Nanobody mutations against an HTH cro/C1-type domain-containing protein

A methionine in a short loop between two helices is the landmark of this site on the target, an HTH cro/C1-type domain-containing protein. The binder is a nanobody (VHH) of 116 residues.

Target sequence: MKTKVKELRTEVKMTQQQLADLVYVSSRTIISIEKGQYSPSLMLAYRMAQVFGVTVEDLCCLKENKELEDRQYEDL

Starting nanobody: EVQLVESGGGLVQPGRSLTLSCAASGFDVELFFVGWYRQAPGKQRELVAAILRVGIVYADSVKGRFTISRDNAKNSIYLQMNSLRPEDTALYYCAAKKPYSTKMYWGQGTQVTVSS

Folding the sequences together gives this model.
């Protein structure tokens, strides 16, 4: 899943460990989300969105991710 | 127009305290990410402390010694610096950013020099 977590974090020069501490997860979890290896749980996505003052929809790029997924179904 | 004006820098002895102030105009400090950054000669600018929408972040090197605060009524941001060390010597910048923007706004900087 594509997210804006890395972009928003690096714009303020926050480390992955600093974000992890704010949202009560390990830095490994933040790293995995930024690499696109794991989708955050709904509550984790909400906590990160609150830190950055954005919506979950924008943080997790939900419109873009849905459009890409929908195209897969249309091609079938 | 977003403007940030730092003050309160100076020369102090190690172990002493100093308070930096940042007067903001053109935006409400309550609605922005606000913070203090510093740059020592020959080094990259680094985060010292920031107030996000939820949560406050400190660099590991300043935890327990520095405190960031915000006064929404005065539209101002402060950095209380206690137990100052020579390593804290740098040009200190006030900064602000809207949540959905990539634009960082910077003050001119105020010099802090910690020397025995």
């Amino acid at each position: 899943m594509k997210t804006k977590v890395k972009e928003l974090r690096t714009e303020v020069k926050m480390t992955q460990q600093q974000l992890a501490d704010l949202v009560y997860v390990s830095s490994r979890t933040i790293i995995s989300i930024e690499k696109g290896q794991y989708s955050p749980s709904l509550m984790l996505a909400y906590r990160m969105a609150q830190v950055f003052g954005v919506t979950v929809e924008d943080l997790c790029c939900l419109k873009e991710n849905k459009e890409l997924e929908d195209r897969q179904y249309e091609d079938l | 127009e977003v403007q940030l004006v730092e003050s309160g820098g100076g020369l102090v002895q190690p172990g002493r305290s100093l308070t930096l102030s940042c007067a903001a105009s053109g935006f409400d400090v309550e609605l922005f990410f606000v913070g203090w950054y510093r740059q020592a000669p020959g080094k990259q600018r680094e985060l010292v402390a920031a107030i996000l929408r939820v949560g406050i972040v400190y660099a590991d090197s300043v935890k327990g010694r520095f405190t960031i605060s915000r006064d929404n009524a005065k539209n101002s941001i402060y950095l209380q610096m206690n137990s100052l060390r020579p390593e804290d010597t740098a040009l200190y910048y006030c900064a602000a950013k809207k949540p959905y923007s990539t634009k960082m706004y910077w003050g001119q900087g105020t010099q802090v020099t910690v020397s025995s």

Every structure and binding outcome here is a prediction, with no affinity measurement behind it. Each mutant is made from the best design so far, called the parent, and compared with it. Residues are numbered sequentially along each chain, not by an antibody scheme, and all mutations are in the nanobody.

What does R53I/M104A, in CDR2 and CDR3, do to the starting design? The mutant ranks lower. It loses a positive charge and shortens a flexible side chain, but neither design can be placed reliably on the target, so contacts cannot explain the result.

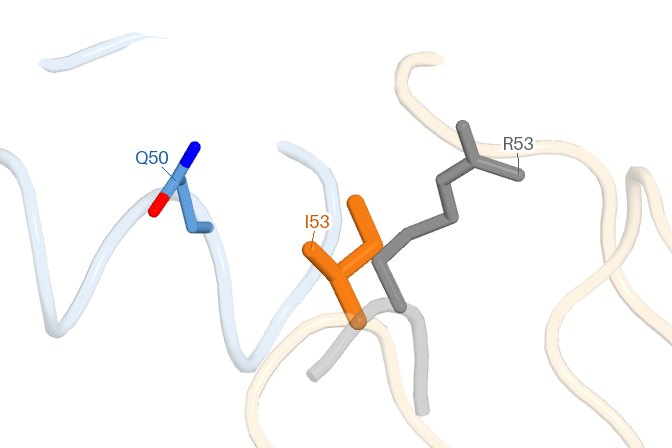
R53I near target Q50, with the old binder laid onto the new pose, the old side chain in gray, the new one in orange and the target in blue. These views use one predicted model apiece and draw its polar contacts as dashes; the discussion ignores those that don't recur across predictions.

How does the design respond to F32A in CDR1? Predicted affinity rises. The nanobody now adopts a well-defined pose, although A32 makes no lasting contact with the target. The effect is probably indirect: the phenyl ring may hinder the approach or favor a less suitable loop shape. This mutant becomes the parent.

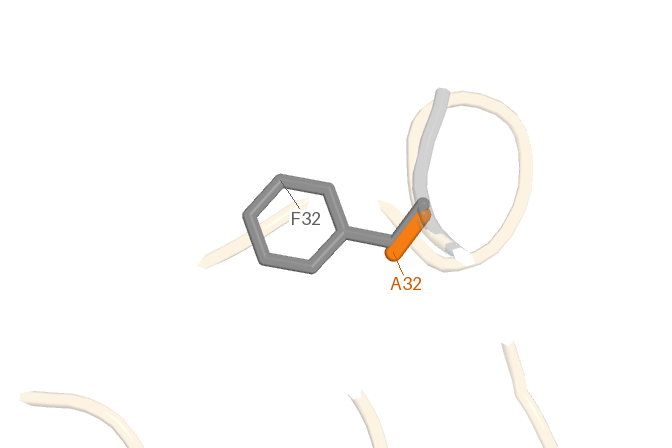
F32A, with no target residue close enough to be drawn.

What follows from L52T/V57W in CDR2? The modelled interaction gets weaker. In the parent, L52 rests against target M14 and V51, and V57 against target M14 and Q18. The mutant has no dependable pose. A small polar threonine may cover this greasy surface poorly, or tryptophan may crowd it, and the two effects cannot be separated.

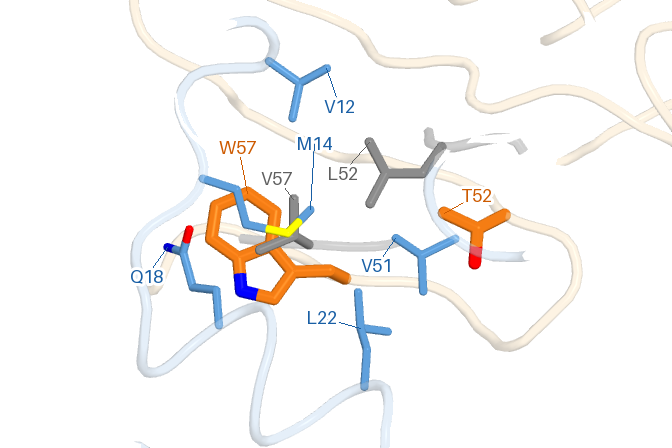
L52T/V57W with target V12, M14, Q18, L22 and V51.

How does R53I fare on its own? It ranks worse than the parent. Binder R53 lies against target F52 and G53 and forms a backbone-to-backbone hydrogen bond with target V51. With isoleucine the placement becomes uncertain, perhaps because a side chain that branches close to the backbone disturbs this arrangement.

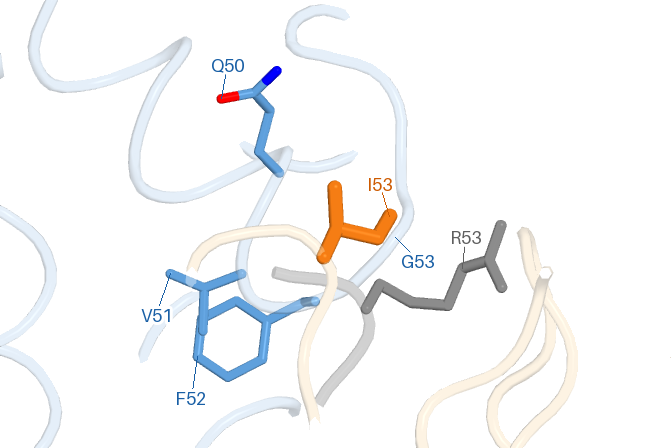
R53I with target Q50, V51, F52 and G53.

What is the effect of M104L in CDR3? Predicted affinity falls. M104 only grazes target E11 in this parent, yet the leucine mutant has no clear pose. So light a contact does little to explain the loss.

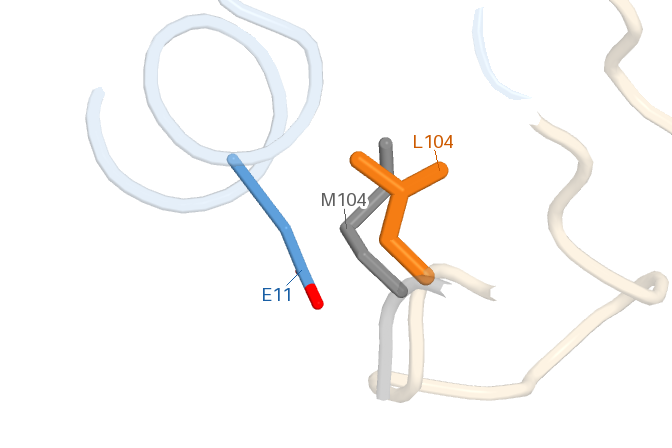
M104L beside target E11.

Where does Y100G, also in CDR3, leave the design? It is predicted to bind more weakly. The tyrosine lies against target V54 and D58 and hydrogen-bonds to the backbone of target T55. Glycine removes that side chain and loosens the loop, either of which could account for the mutant's uncertain placement.

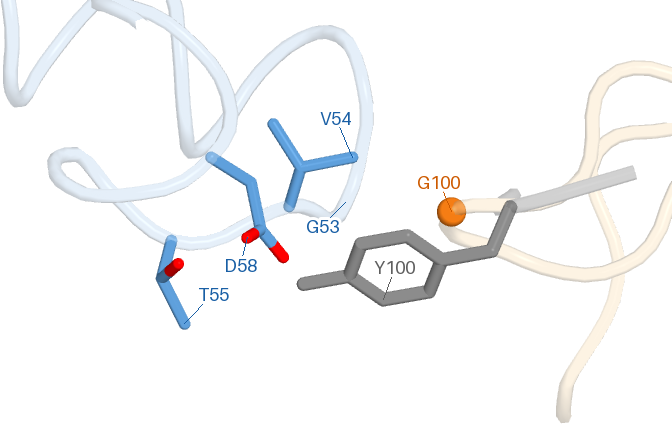
Y100G with target G53, V54, T55 and D58.

What happens with V57M/K97R, spanning CDR2 and CDR3? Predicted affinity falls sharply. The parent's V57 touches target M14 and Q18, while its K97 forms a salt bridge with target E11. Arginine keeps the charge, but the mutant has no reliable pose. Both replacements are larger, and either might fit poorly.

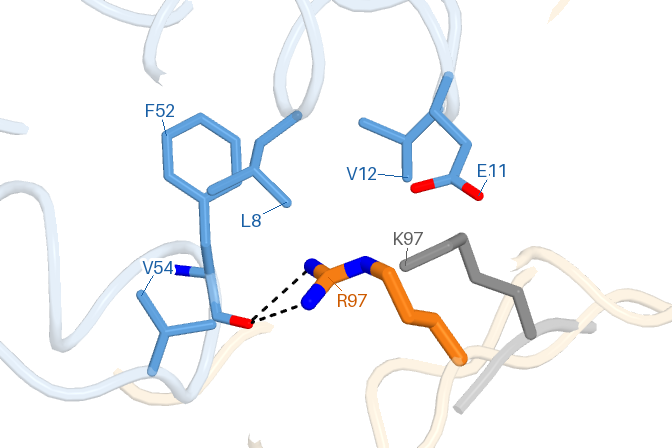
K97R with target L8, E11, V12, F52 and V54.

How does V54N in CDR2 compare with the parent? It ranks far lower. Binder V54 sits against target Q50, at the end of a helix, and the asparagine mutant cannot be placed with confidence. The two side chains are similar in size, which suggests that this position needs a nonpolar surface.

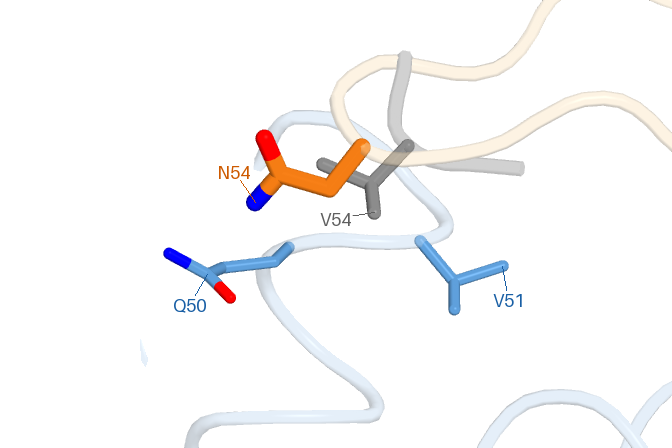
Binder V54N with target Q50 and V51.

What comes of the CDR2 pair R53V/V57M? The mutant is predicted to bind more weakly. The parent's contacts, R53 with target V51, F52 and G53 and V57 with target M14 and Q18, give way to an unresolved pose. Valine branches near the backbone as isoleucine does and may cause the same trouble, though V57M could also contribute.

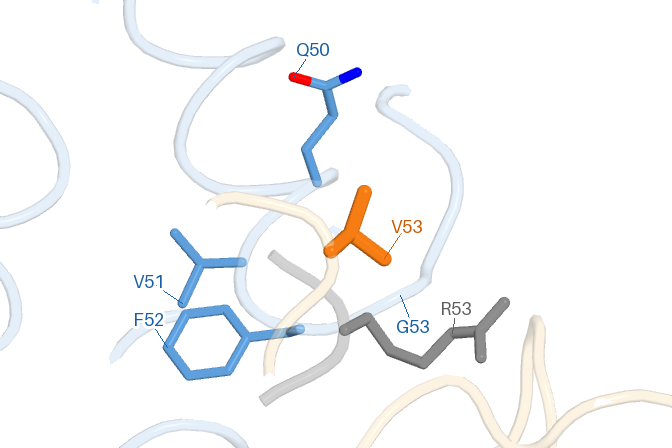
R53V with target Q50, V51, F52 and G53.

Which way does Y58F/P99L, in CDR2 and CDR3, move the design? It ranks worse. Binder Y58 hydrogen-bonds to target Q18 through its backbone, and P99 only brushes target F52 and G53. The mutant's placement is unclear. Phenylalanine could in principle keep the backbone bond, so the loss of proline's stiffness is a possible cause, but neither mutation is tested alone.

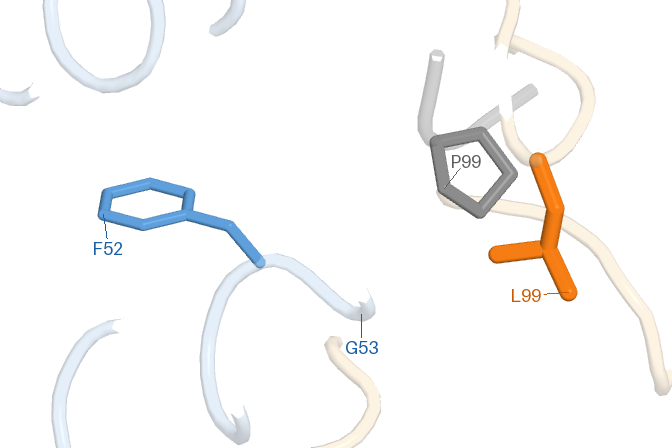
P99L near target F52 and G53, with the mutant laid onto the parent's pose.

What does K97L do in CDR3? The modelled interaction gets stronger. The salt bridge from K97 to target E11 is gone, and leucine instead nestles against target V12 and F52, suggesting that this spot suits a hydrophobic residue better than a charge. Elsewhere, binder F33 gains contact with target M14, binder V54 with target V51, and V57 with target L22. Binder L52 leaves target M14 and V51, and R53 loses its backbone bond. K97L is carried forward with F32A.

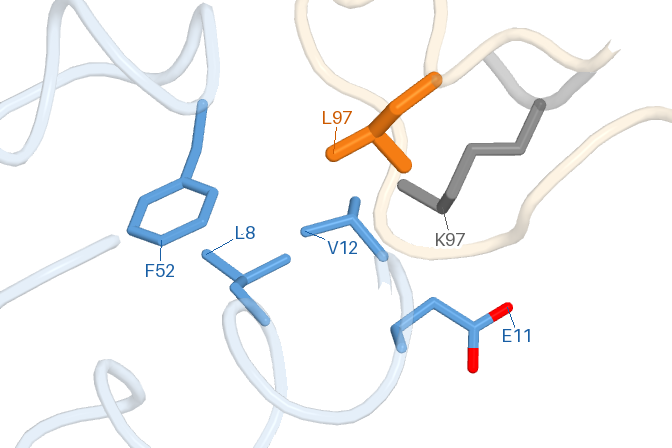
K97L with target L8, E11, V12 and F52.

How does P99R/S101K, which adds positive charge to CDR3, turn out? The mutant is predicted to bind more tightly. R99 settles against target G53, which proline only skimmed. K101, like the serine before it, hardly reaches target L8 and V54, and L97 loses contact with target F52. No new salt bridge appears, so the contacts explain the gain only in part. Both mutations join the parent, with neither singled out.

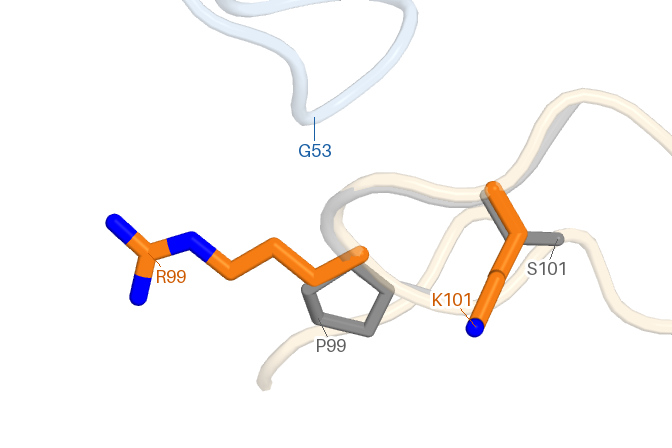
P99R/S101K with target G53.

What is the result of K103S, further along CDR3? Predicted affinity falls. K103 forms a salt bridge with target E11, which the short, neutral serine can scarcely reach. Binder F33 and L97 gain hydrophobic contacts, but R99 and the Y100 backbone lose their hold on target G53, and W106 leaves target K13. The charge pair may therefore help to position the whole loop.

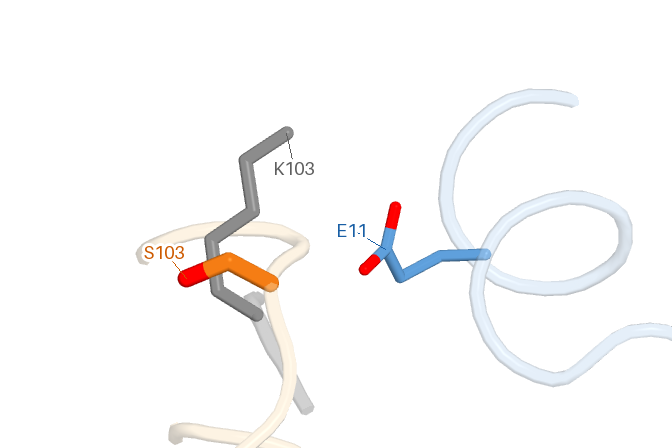
K103S beside target E11.

How does F33M/V54S, in CDR1 and CDR2, fare? The modelled interaction gets much weaker. F33 covers target V12 and M14, whereas methionine keeps only V12. Binder V54 presses against target Q50 and V51, whereas serine merely grazes target L22 and V51. Binder R45 and L52 pick up contacts as L97 and R99 lose theirs. Thinner hydrophobic packing is a likely cause, in line with V54N, though each mutation's share is unknown.

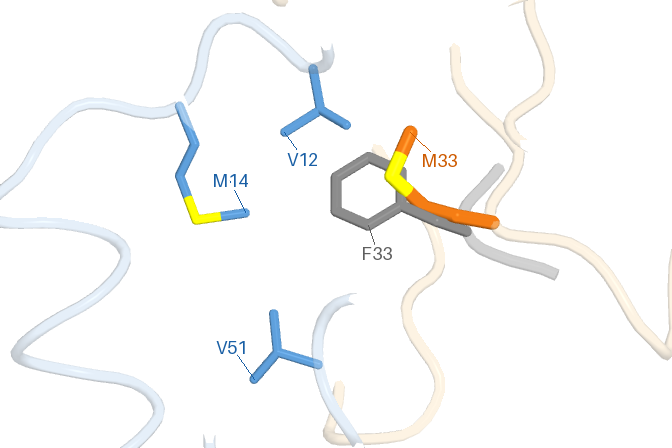
F33M with target V12, M14 and V51.

Where does L52Q/L97F, in CDR2 and CDR3, stand against the parent? It ranks far worse. Binder residue 52 shifts from target L22 to V51, and F97 spreads over target L8, E11 and V12, where leucine meets only V12. Meanwhile the backbone bond between Y100 and target G53 disappears. The ring may push CDR3 out of place despite its wider contact, or glutamine may be too polar for its surroundings.

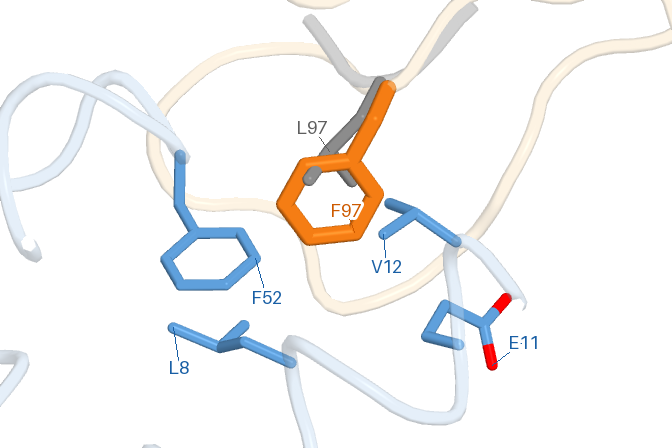
L97F with target L8, E11, V12 and F52.

What does V57L/M104A bring about? The mutant is predicted to bind much more weakly. L57 keeps target Q18 but exchanges target L22 for M14. A104 retains the backbone hydrogen bond and packing with target E11, yet no longer reaches target V12. In the framework, R45 replaces L47 against target K13. Poorer coverage of target V12 or L22 could underlie the drop.

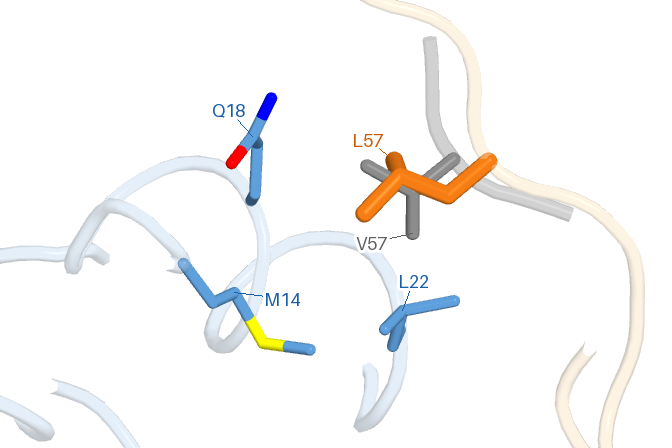
V57L with target M14, Q18 and L22.

What does M104L do in the present parent? It again ranks lower. Like methionine, leucine lies against target E11 and V12 and bonds to E11 through its backbone. Binder W106 loses target K13, while L97 gains target F52 and K103 adds packing against target E11. These shifts give no clear explanation, although methionine's flexible, unbranched chain may simply fit better.

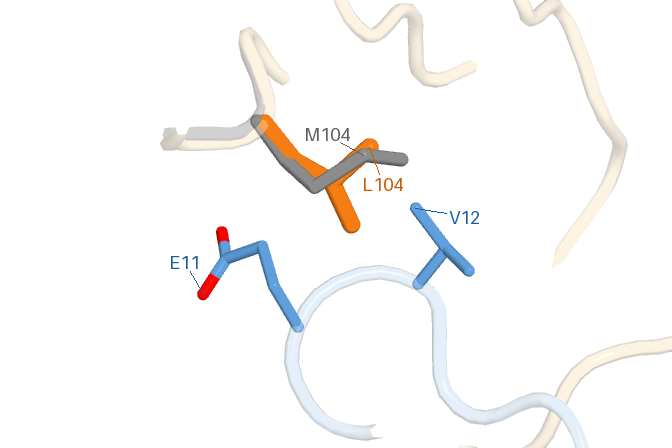
M104L with target E11 and V12.

How does the design respond to V34M/Y100G, in CDR1 and CDR3? Predicted affinity rises. Binder residue 34 has no steady contact with the target before or after. G100 gives up tyrosine's packing against target V54 and T55 but keeps the backbone bond to target G53, and binder L52 moves from target L22 to V51. Y100G alone ranks worse in an earlier parent, so the gain may reflect the remodelled CDR3, an internal effect of M34, or both. The pair is carried forward.

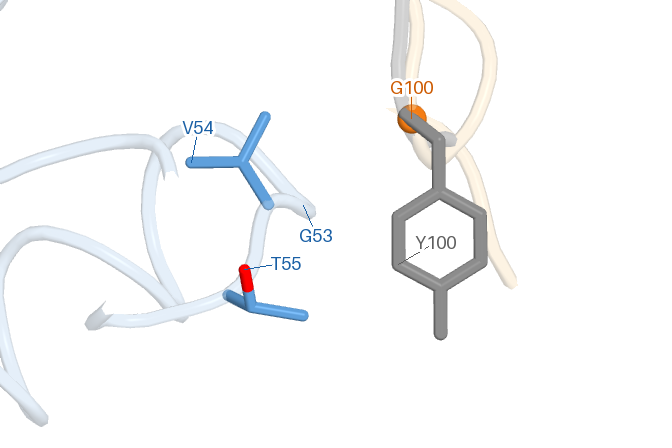
Y100G with target G53, V54 and T55.

What is the effect of I56V in CDR2? The mutant ranks about the same. Isoleucine and valine both make only glancing contact with target L22, so the missing methyl group probably matters little. The parent keeps I56.

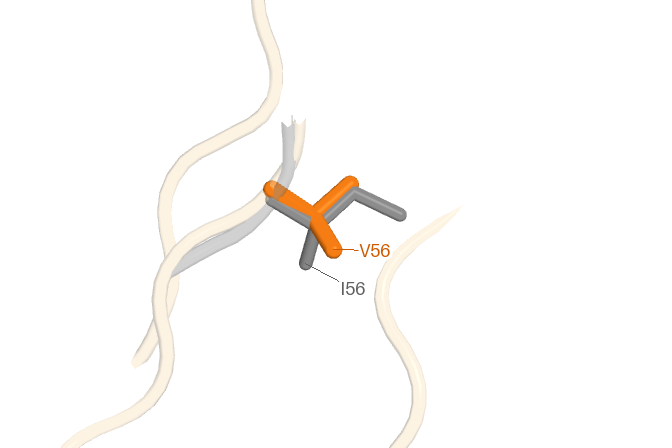
I56V, with no target residue near enough to be drawn.

The best design overall is F32A/V34M/K97L/P99R/Y100G/S101K. It ranks far higher than the starting nanobody, and its interface is predicted with confidence.

Final nanobody: EVQLVESGGGLVQPGRSLTLSCAASGFDVELAFMGWYRQAPGKQRELVAAILRVGIVYADSVKGRFTISRDNAKNSIYLQMNSLRPEDTALYYCAALKRGKTKMYWGQGTQVTVSS

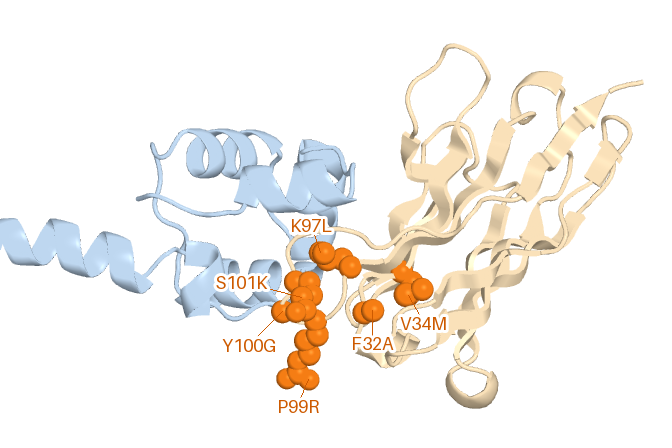
The whole final complex, with the target in pale blue, the binder in pale orange and the side chains that differ from the start as orange spheres.

The predictions favor a binder that covers the target's hydrophobic V12, M14, L22, V51 and F52 with nonpolar side chains of matching size. In the final complex, the ring of F33 spans target V12 and M14, and L97 meets target V12 and, once more, F52. In CDR2, binder L52 rests on target V51, binder V54 on target Q50 and V51, and V57 on target Q18 and L22. Single mutations support leucine at 97 and valine at 54, while the preferences at 33, 52 and 57 rest on paired mutations.

Around this patch, the predictions favor a lysine at 103 to pair with target E11 and a methionine at 104 to lie across target E11 and V12. The backbones of binder Y58, G100 and M104 hydrogen-bond to target Q18, G53 and E11 respectively. Several untested positions also take part: T102 touches target L8, and framework residues Y37, L47 and W106 gather around target K13, with Y37 bonding to the backbone of target V12. Away from direct contact, alanine is favored over phenylalanine at binder position 32.

The changes to avoid, on these predictions, are a polar residue at binder position 54, loss of the charge at 103, and leucine in place of M104. Isoleucine or valine at 53 fares poorly in the early parents. Larger side chains at 57, an aromatic ring at 97 and polar residues at 52 also look unfavorable, although each appears only alongside another mutation.